Variants of a minibinder against a Helicobacter RCK N-terminal domain-containing protein

Target, an RCK N-terminal domain-containing protein from Helicobacter: MLILNHPSIESLNLVFITNKEQIADTLPTDFLILSCGDFSQTLALARFCKENGIPYASQVSSLKEALLLVNLNVRFLLSCTIPLAQNLQKLAETYLFDAKILLCIQEEERIEEVAQYGIDGVIFVA

Starting minibinder: SSLAGRLAELMESLIANPDGFESSQSIEYWLDVNSEGEENPAVLSVGERLLAAVQEYERTGDADRFRRVLREALAEVRALQ

Structure prediction before any mutation:
Amino acid sequence: MLILNHPSIESLNLVFITNKEQIADTLPTDFLILSCGDFSQTLALARFCKENGIPYASQVSSLKEALLLVNLNVRFLLSCTIPLAQNLQKLAETYLFDAKILLCIQEEERIEEVAQYGIDGVIFVA
Amino acid sequence: SSLAGRLAELMESLIANPDGFESSQSIEYWLDVNSEGEENPAVLSVGERLLAAVQEYERTGDADRFRRVLREALAEVRALQ
Repeated sequence: MLILNHPSIESLNLVFITNKEQIADTLPTDFLILSCGDFSQTLALARFCKENGIPYASQVSSLKEALLLVNLNVRFLLSCTIPLAQNLQKLAETYLFDAKILLCIQEEERIEEVAQYGIDGVIFVA
Repeated sequence: SSLAGRLAELMESLIANPDGFESSQSIEYWLDVNSEGEENPAVLSVGERLLAAVQEYERTGDADRFRRVLREALAEVRALQ
């Protein structure tokens, strides 16, 4: 199981991005998390990242959003809820996505719970 | 920050972790954006050497050579700051 953004585990240098101009201020060694309030903006940024070979992850609110981003080379699909994460995981296994499904968590105690659901991983968020 | 400072920061990161980038394409994009308005040809030349070194590393996997090239370029760009 993947565990991202945990203080005791080496992980990617995560940078939260809301617009294209912020990408210029990052390093190519940073890992972008698209955190737009609007999915059409998320899609525009995702297309931009794909075109320029820039790795990224994104939060999704539906299976439709996830399917669109998989076609744009998303690396991680972030879910804030277990039901969505389970549905995303089932979809990923059906279509053999390269993208990994991560549940956003705030407490270490949830790691064992998430592992029992067979989700690819977790990401610690504030 | 200037392109020289940004190049130094990137090269320090890559020396510490040569595999810390996804592809030379992302470095090429970053260089294109961060080189806009830079007038010092010596700084631009360091950027070109960086991209060439990354592309060579992608092809060869030779991390020792990659680090040596980066250390030389880093010293050059630091002298230009």

All structures and changes in binding described here are computed predictions, not measurements.

Round 1. With p.Trp30Ser, predicted binding is essentially unchanged from the starting design. Trp30, in helix 2 of the binder, hydrogen-bonds to the backbone of target Thr26 and rests against Leu27 and Pro28, whereas serine keeps only the Pro28 contact. The contacts do not explain why losing the indole costs so little. The starting design is retained.

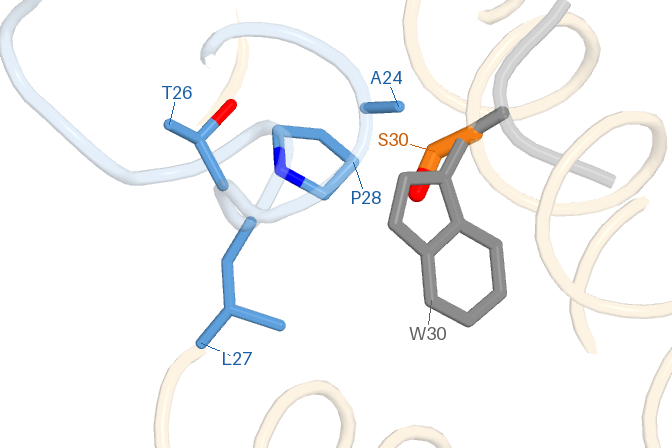
Binder mutation p.Trp30Ser, with the old side chain in gray, the new one in orange, and target Ala24, Thr26, Leu27 and Pro28 in blue. The close-ups each come from a single predicted structure, whose polar contacts are dashed; the text goes by what most predictions agree on, which may be fewer bonds.

Round 2. The mutation p.Arg6Leu is expected to hurt. From binder helix 1, Arg6 hydrogen-bonds to the backbone of target Ala24, Asp25 and Thr26 and lies against Asp25. The leucine variant cannot be placed reliably on the target, so its contacts are unknown. A leucine side chain has no hydrogen-bond donors to offer backbone carbonyls, which probably accounts for the loss.

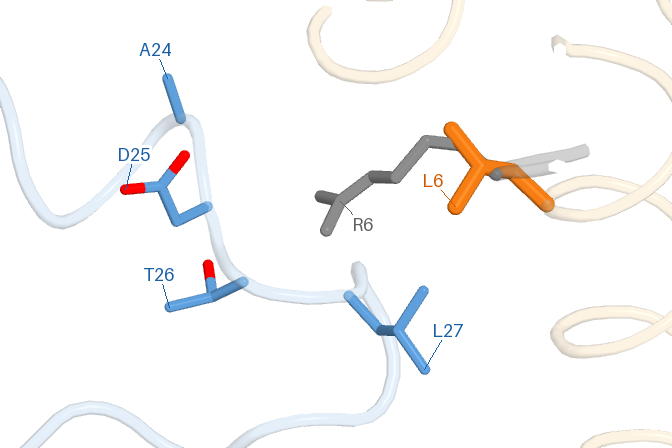
Binder mutation p.Arg6Leu, with target Ala24, Asp25, Thr26 and Leu27.

Round 3. Predicted binding is stronger with p.Ser23Asn. Ser23, in the binder loop before helix 2, only grazes target Gly53, while the longer asparagine hydrogen-bonds to its backbone. Elsewhere, binder Asn17 gains a hydrogen bond to target Glu10, and binder Ser26 gives up its backbone hydrogen bond with target Asn52 and its contact with Ile54. The new loop interactions appear to outweigh those losses, and Asn23 is carried forward.

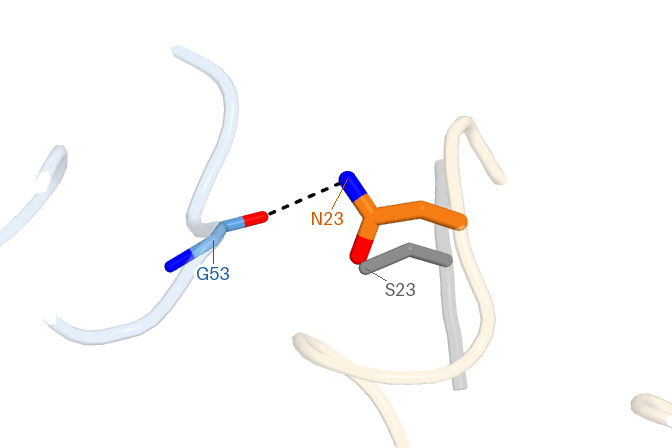
Binder mutation p.Ser23Asn, with target Gly53.

Round 4. Adding p.Ser13Lys is expected to give a much stronger binder. In helix 1, the serine's hydrogen bond to target Thr29 gives way to lysine packing against target Leu27. The long aliphatic stem of lysine plausibly suits the leucine, and its positive charge may complement nearby target Asp30, although no salt bridge is seen. The best design so far is now p.Ser13Lys/p.Ser23Asn.

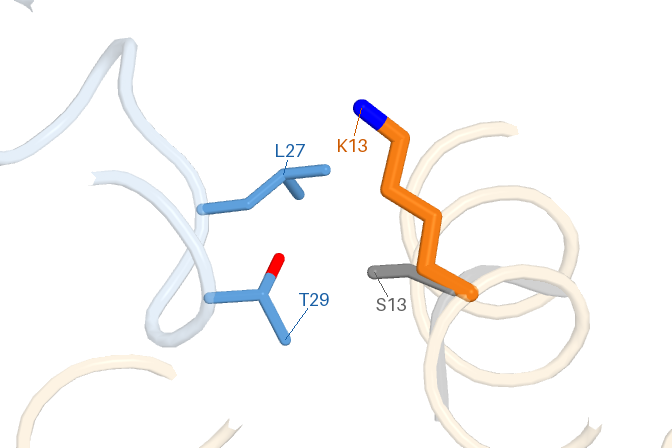
Binder mutation p.Ser13Lys, with target Leu27 and Thr29.

Round 5. With p.Ile27Val, predicted binding is reduced. Both side chains reach from binder helix 2 to target Pro28, and binder Ser26 picks up a contact with target Ile54. Valine is one carbon smaller and may cover the proline ring less fully, even though the partner stays the same. Ile27 is kept.

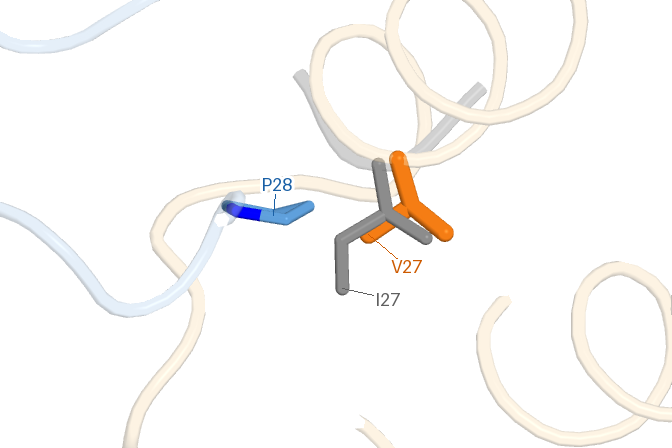
Binder mutation p.Ile27Val, with target Pro28.

Round 6. The p.Ala8Pro variant is expected to be a weaker binder. Neither residue makes a lasting contact with the target, but binder Asn17 loses its hydrogen bond to target Glu10, while binder Ser26 comes against target Ile54. Proline lacks the backbone amide hydrogen that a helix uses, so the likely cause is indirect, through distortion of helix 1.

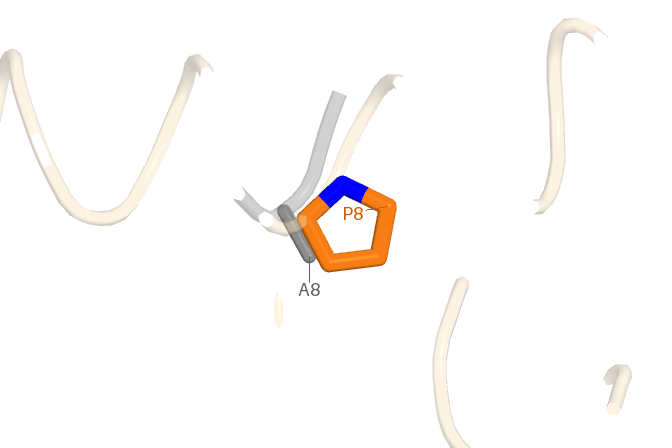
Binder mutation p.Ala8Pro, with no target residue near enough to be drawn.

Round 7. The reversion p.Asn23Ser makes predicted binding weaker. In this background serine also hydrogen-bonds to the backbone of target Gly53, so that bond alone cannot explain the preference for asparagine. Binder Asn17 lets go of target Glu10 and binder Ser26 returns to target Ile54, largely mirroring round 3. Asn23 may therefore help set the position of the binder loop, and it stays.

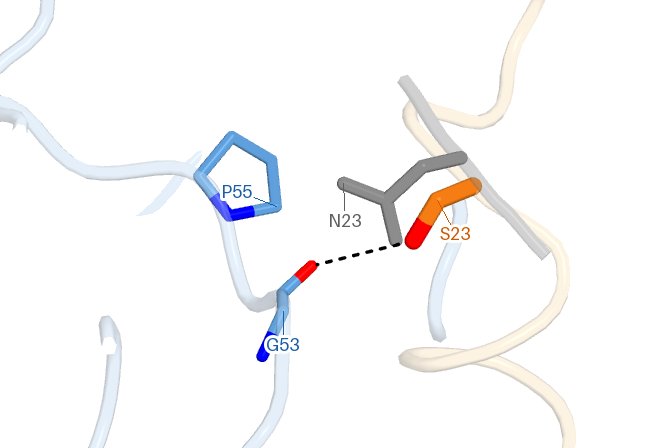
Binder mutation p.Asn23Ser, with target Gly53 and Pro55.

Round 8. Predicted binding is much weaker with p.Leu10Val. Leu10 in binder helix 1 sits against target Pro28, and valine touches both Leu27 and Pro28, so no lost partner accounts for the drop. The shorter, β-branched valine may fit the proline less closely, and it is also less favorable in a helix.

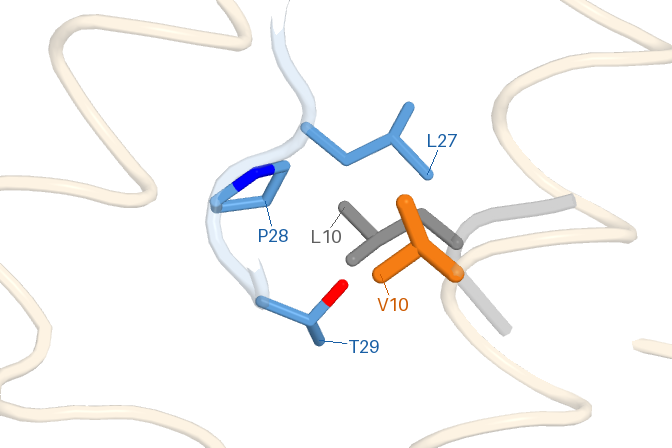
Binder mutation p.Leu10Val, with target Leu27, Pro28 and Thr29.

Round 9. The mutation p.Gln25Val is expected to hurt substantially. Gln25, early in binder helix 2, lies along target Asn52 and Gly53. In the variant the binder sits differently, with valine against target Pro28 and Ile54 and binder Ser24 also against Pro28. Binder Glu22 loses its contact with target Pro55 and its salt bridge to Arg75, and binder Asn23 loses its hydrogen bond to target Gly53. The new nonpolar contacts seem a poor exchange for the loop's anchors.

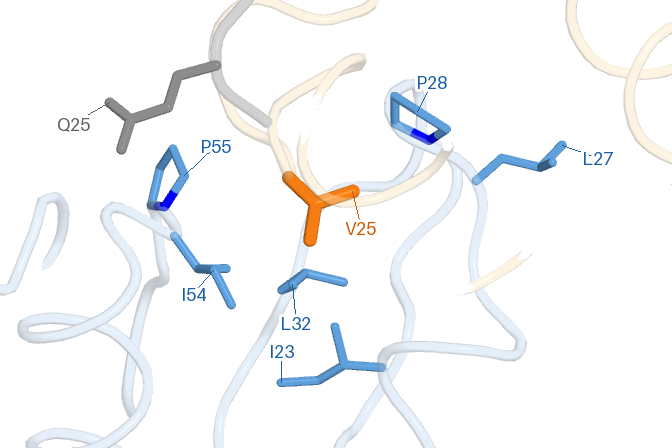
Binder mutation p.Gln25Val, with the old binder superposed on the new pose and target Ile23, Leu27, Pro28, Leu32, Ile54 and Pro55 drawn.

Round 10. With p.Glu22Leu, predicted binding is weaker. Glu22 in the binder loop lies against target Pro55 and Arg75 and forms a salt bridge with the arginine, whereas leucine holds no consistent contact. Binder Phe21 newly meets target Phe31 and Phe76, apparently without making up the difference. This suggests that the charge pair is worth keeping.

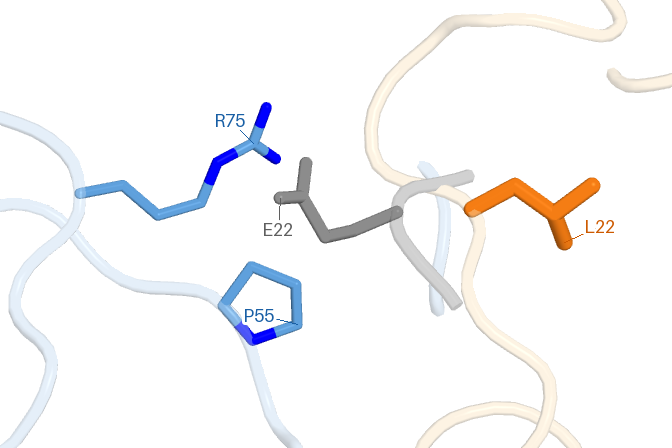
Binder mutation p.Glu22Leu, with target Pro55 and Arg75.

Round 11. The charge reversal p.Lys13Asp reduces predicted binding. The lysine's packing against target Leu27 is replaced by a hydrogen bond and contact with target Thr29, and the new carboxylate lies close to target Asp30. Repulsion between the two acids, together with the loss of the leucine contact, probably outweighs the hydrogen bond.

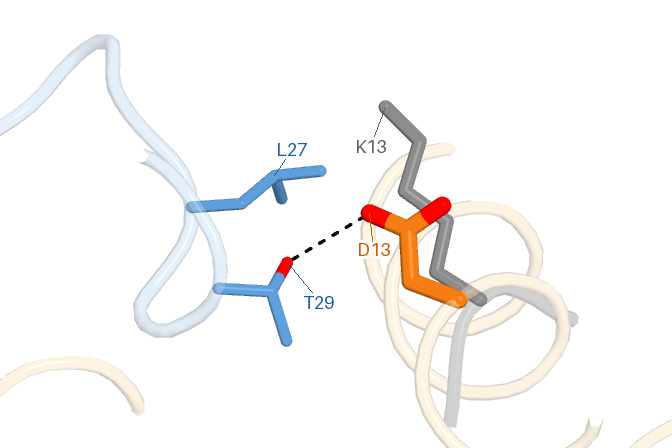
Binder mutation p.Lys13Asp, with target Leu27 and Thr29.

Round 12. The p.Trp30Ile variant is expected to be a much weaker binder. Isoleucine keeps the contact with target Pro28 and adds Ile23, but loses Leu27 and the hydrogen bond to the Thr26 backbone. Binder Val33 also comes to touch target Ala24. Serine loses the same interactions at little cost in round 1, albeit in the starting background, so the penalty may stem from an awkward fit of the β-branched side chain more than from the missing indole.

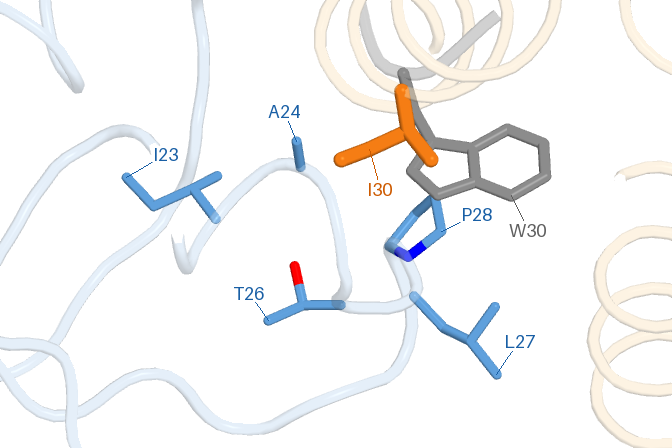
Binder mutation p.Trp30Ile, with target Ile23, Ala24, Thr26, Leu27 and Pro28.

Round 13. Predicted binding is greatly reduced by p.Lys13Tyr. Tyrosine leaves target Leu27 for Thr29, and binder Leu14 loses its own contact with that threonine. The hydrogen bond from binder Asn17 to target Glu10 also disappears, while binder Val33 reaches target Ala24. The bulky, uncharged ring may displace its neighbors without supplying what lysine provides, and Lys13 remains.

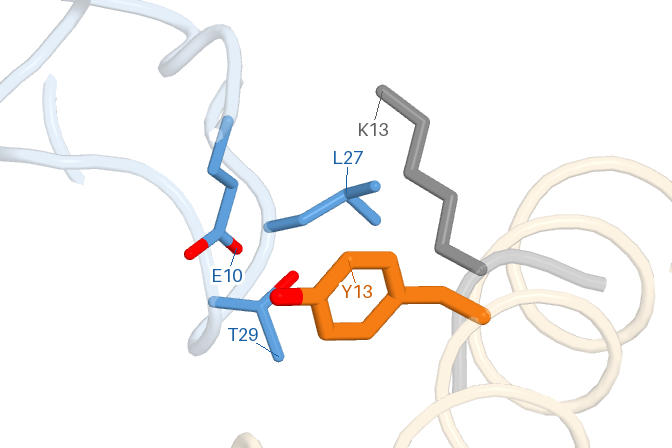
Binder mutation p.Lys13Tyr, with target Glu10, Leu27 and Thr29.

Round 14. The mutation p.Gly20Ala leaves predicted binding about the same. Gly20 in the binder loop only brushes target Pro28 and Thr29. Alanine settles against Thr29, and binder Val33 gains a contact with target Ala24. There seems to be room for a methyl group but little benefit from it, and the mutation is not carried forward.

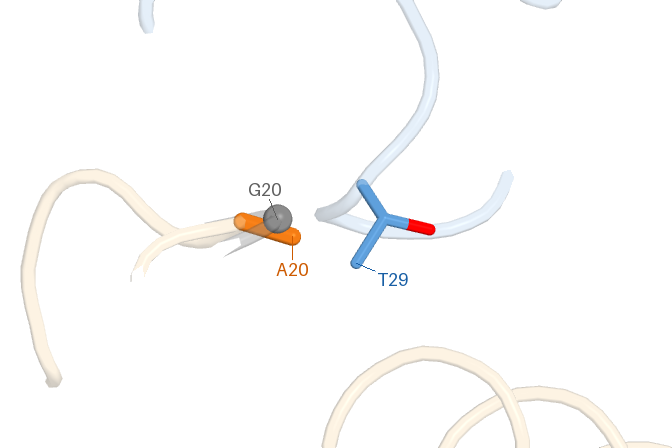
Binder mutation p.Gly20Ala, with target Thr29.

Round 15. With p.Tyr29Trp, predicted binding is improved. Tyr29 in binder helix 2 lies against target Phe48, Asn52 and Ile54. Tryptophan keeps these partners and extends to target Ile23 and Ala24, while binder Ser26 regains target Ile54. The larger ring appears to span a mostly nonpolar patch formed by neighboring target helices. The best design so far becomes p.Ser13Lys/p.Ser23Asn/p.Tyr29Trp.

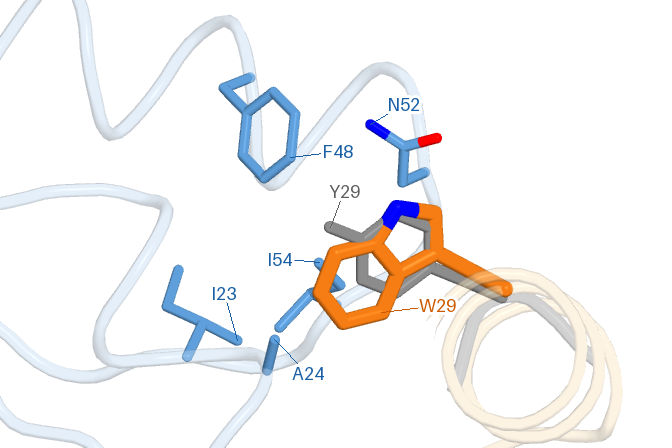
Binder mutation p.Tyr29Trp, with target Ile23, Ala24, Phe48, Asn52 and Ile54.

Round 16. In this new background, p.Ile27Val is expected to hurt. Valine still touches target Pro28, but binder Trp29 loses target Ala24 and binder Asn17 loses its hydrogen bond to target Glu10. Taken with round 5, this suggests that the full length of isoleucine helps seat the binder against the proline.

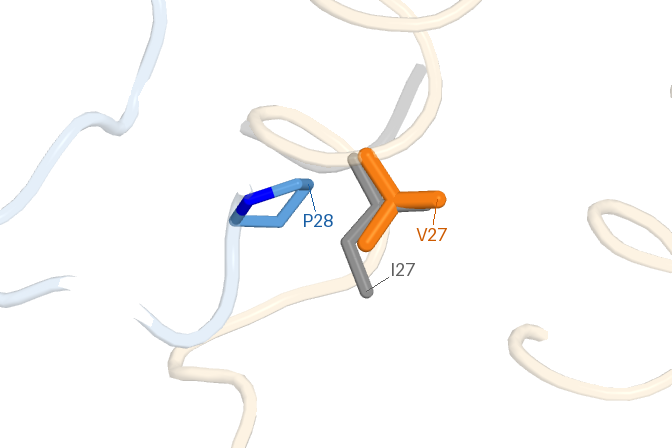
Binder mutation p.Ile27Val, with target Pro28.

Round 17. Predicted binding is far weaker with p.Asn34Phe. Asn34 in binder helix 2 hydrogen-bonds to the backbone of target Ala24, whereas phenylalanine can only lean on that residue. Binder Gln25 also loses its hydrogen bond to the backbone of target Glu51 and its contact with Asn52, and binder Asn17 parts from target Glu10. The ring probably both removes a polar anchor and shifts the wider interface.

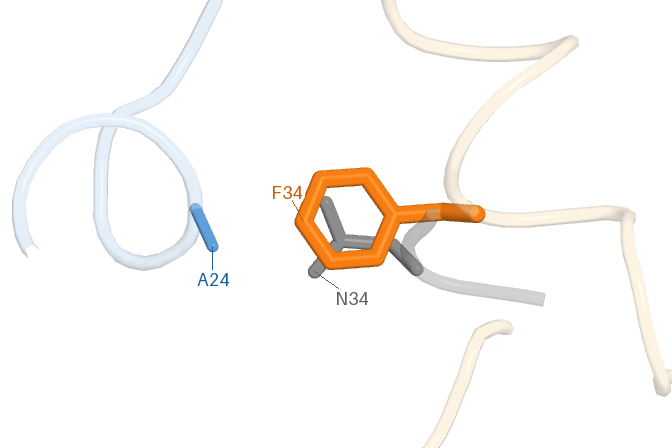
Binder mutation p.Asn34Phe, with target Ala24.

Round 18. The p.Ile27Leu variant is expected to be a weaker binder. Leucine scarcely reaches target Pro28, against which isoleucine packs. Binder Phe21 now touches that proline, and binder Trp30 loses target Leu27. Since leucine and isoleucine are isomers, the preference likely reflects shape more than size or hydrophobicity. The binder keeps Ile27.

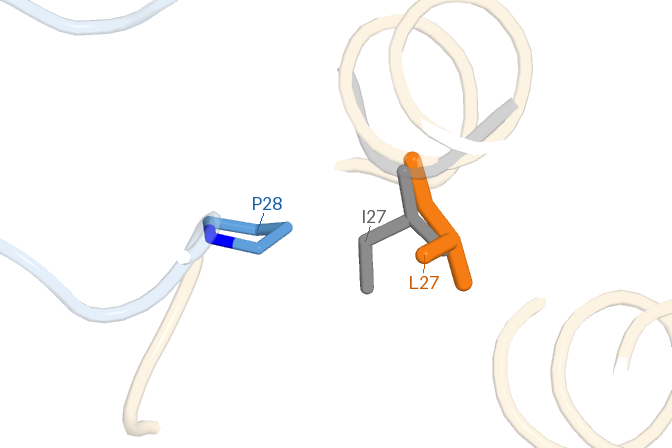
Binder mutation p.Ile27Leu, with target Pro28.

The best design overall is p.Ser13Lys/p.Ser23Asn/p.Tyr29Trp. It is expected to be a much stronger binder than the starting design, and its interface is predicted with confidence.

Final sequence: SSLAGRLAELMEKLIANPDGFENSQSIEWWLDVNSEGEENPAVLSVGERLLAAVQEYERTGDADRFRRVLREALAEVRALQ

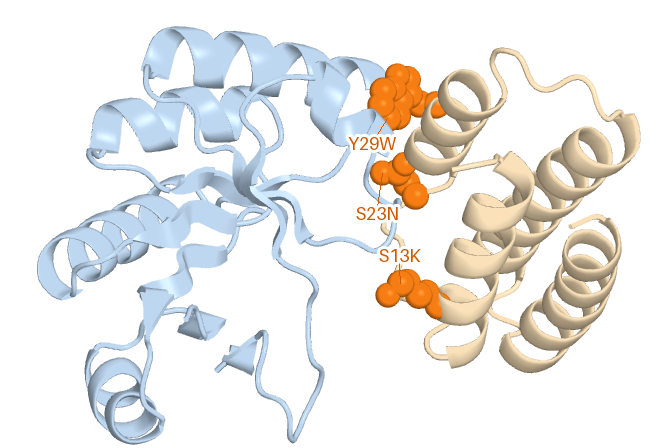
The whole final complex, with the target in pale blue, the binder in pale orange and the side chains that differ from the start as orange spheres.

The predictions favor a binder that fits closely around the target loop at Leu27, Pro28 and Thr29. Binder Leu10 and Ile27 meet the proline and are preferred over the similar aliphatic residues tried. At binder position 13, a long, positive lysine lying on target Leu27 does better than serine, aspartate or tyrosine. At position 29, the binder benefits from a tryptophan broad enough to reach from target Phe48 and Ile54 to Ile23 and Ala24.

Around this core, the predictions favor polar binder side chains that bond to the target backbone: Arg6 to Ala24 through Thr26, Asn23 to Gly53, Gln25 to Glu51 and Asn34 to Ala24. An acid at binder position 22 pairs with target Arg75. Predicted binding suffers from the hydrophobic replacements tried at binder positions 6, 22, 25 and 34, from proline within helix 1, and from an acid placed beside target Asp30. Binder position 20 tolerates alanine, and position 30 accepts tryptophan or, in the starting design, serine, but isoleucine there is strongly disfavored.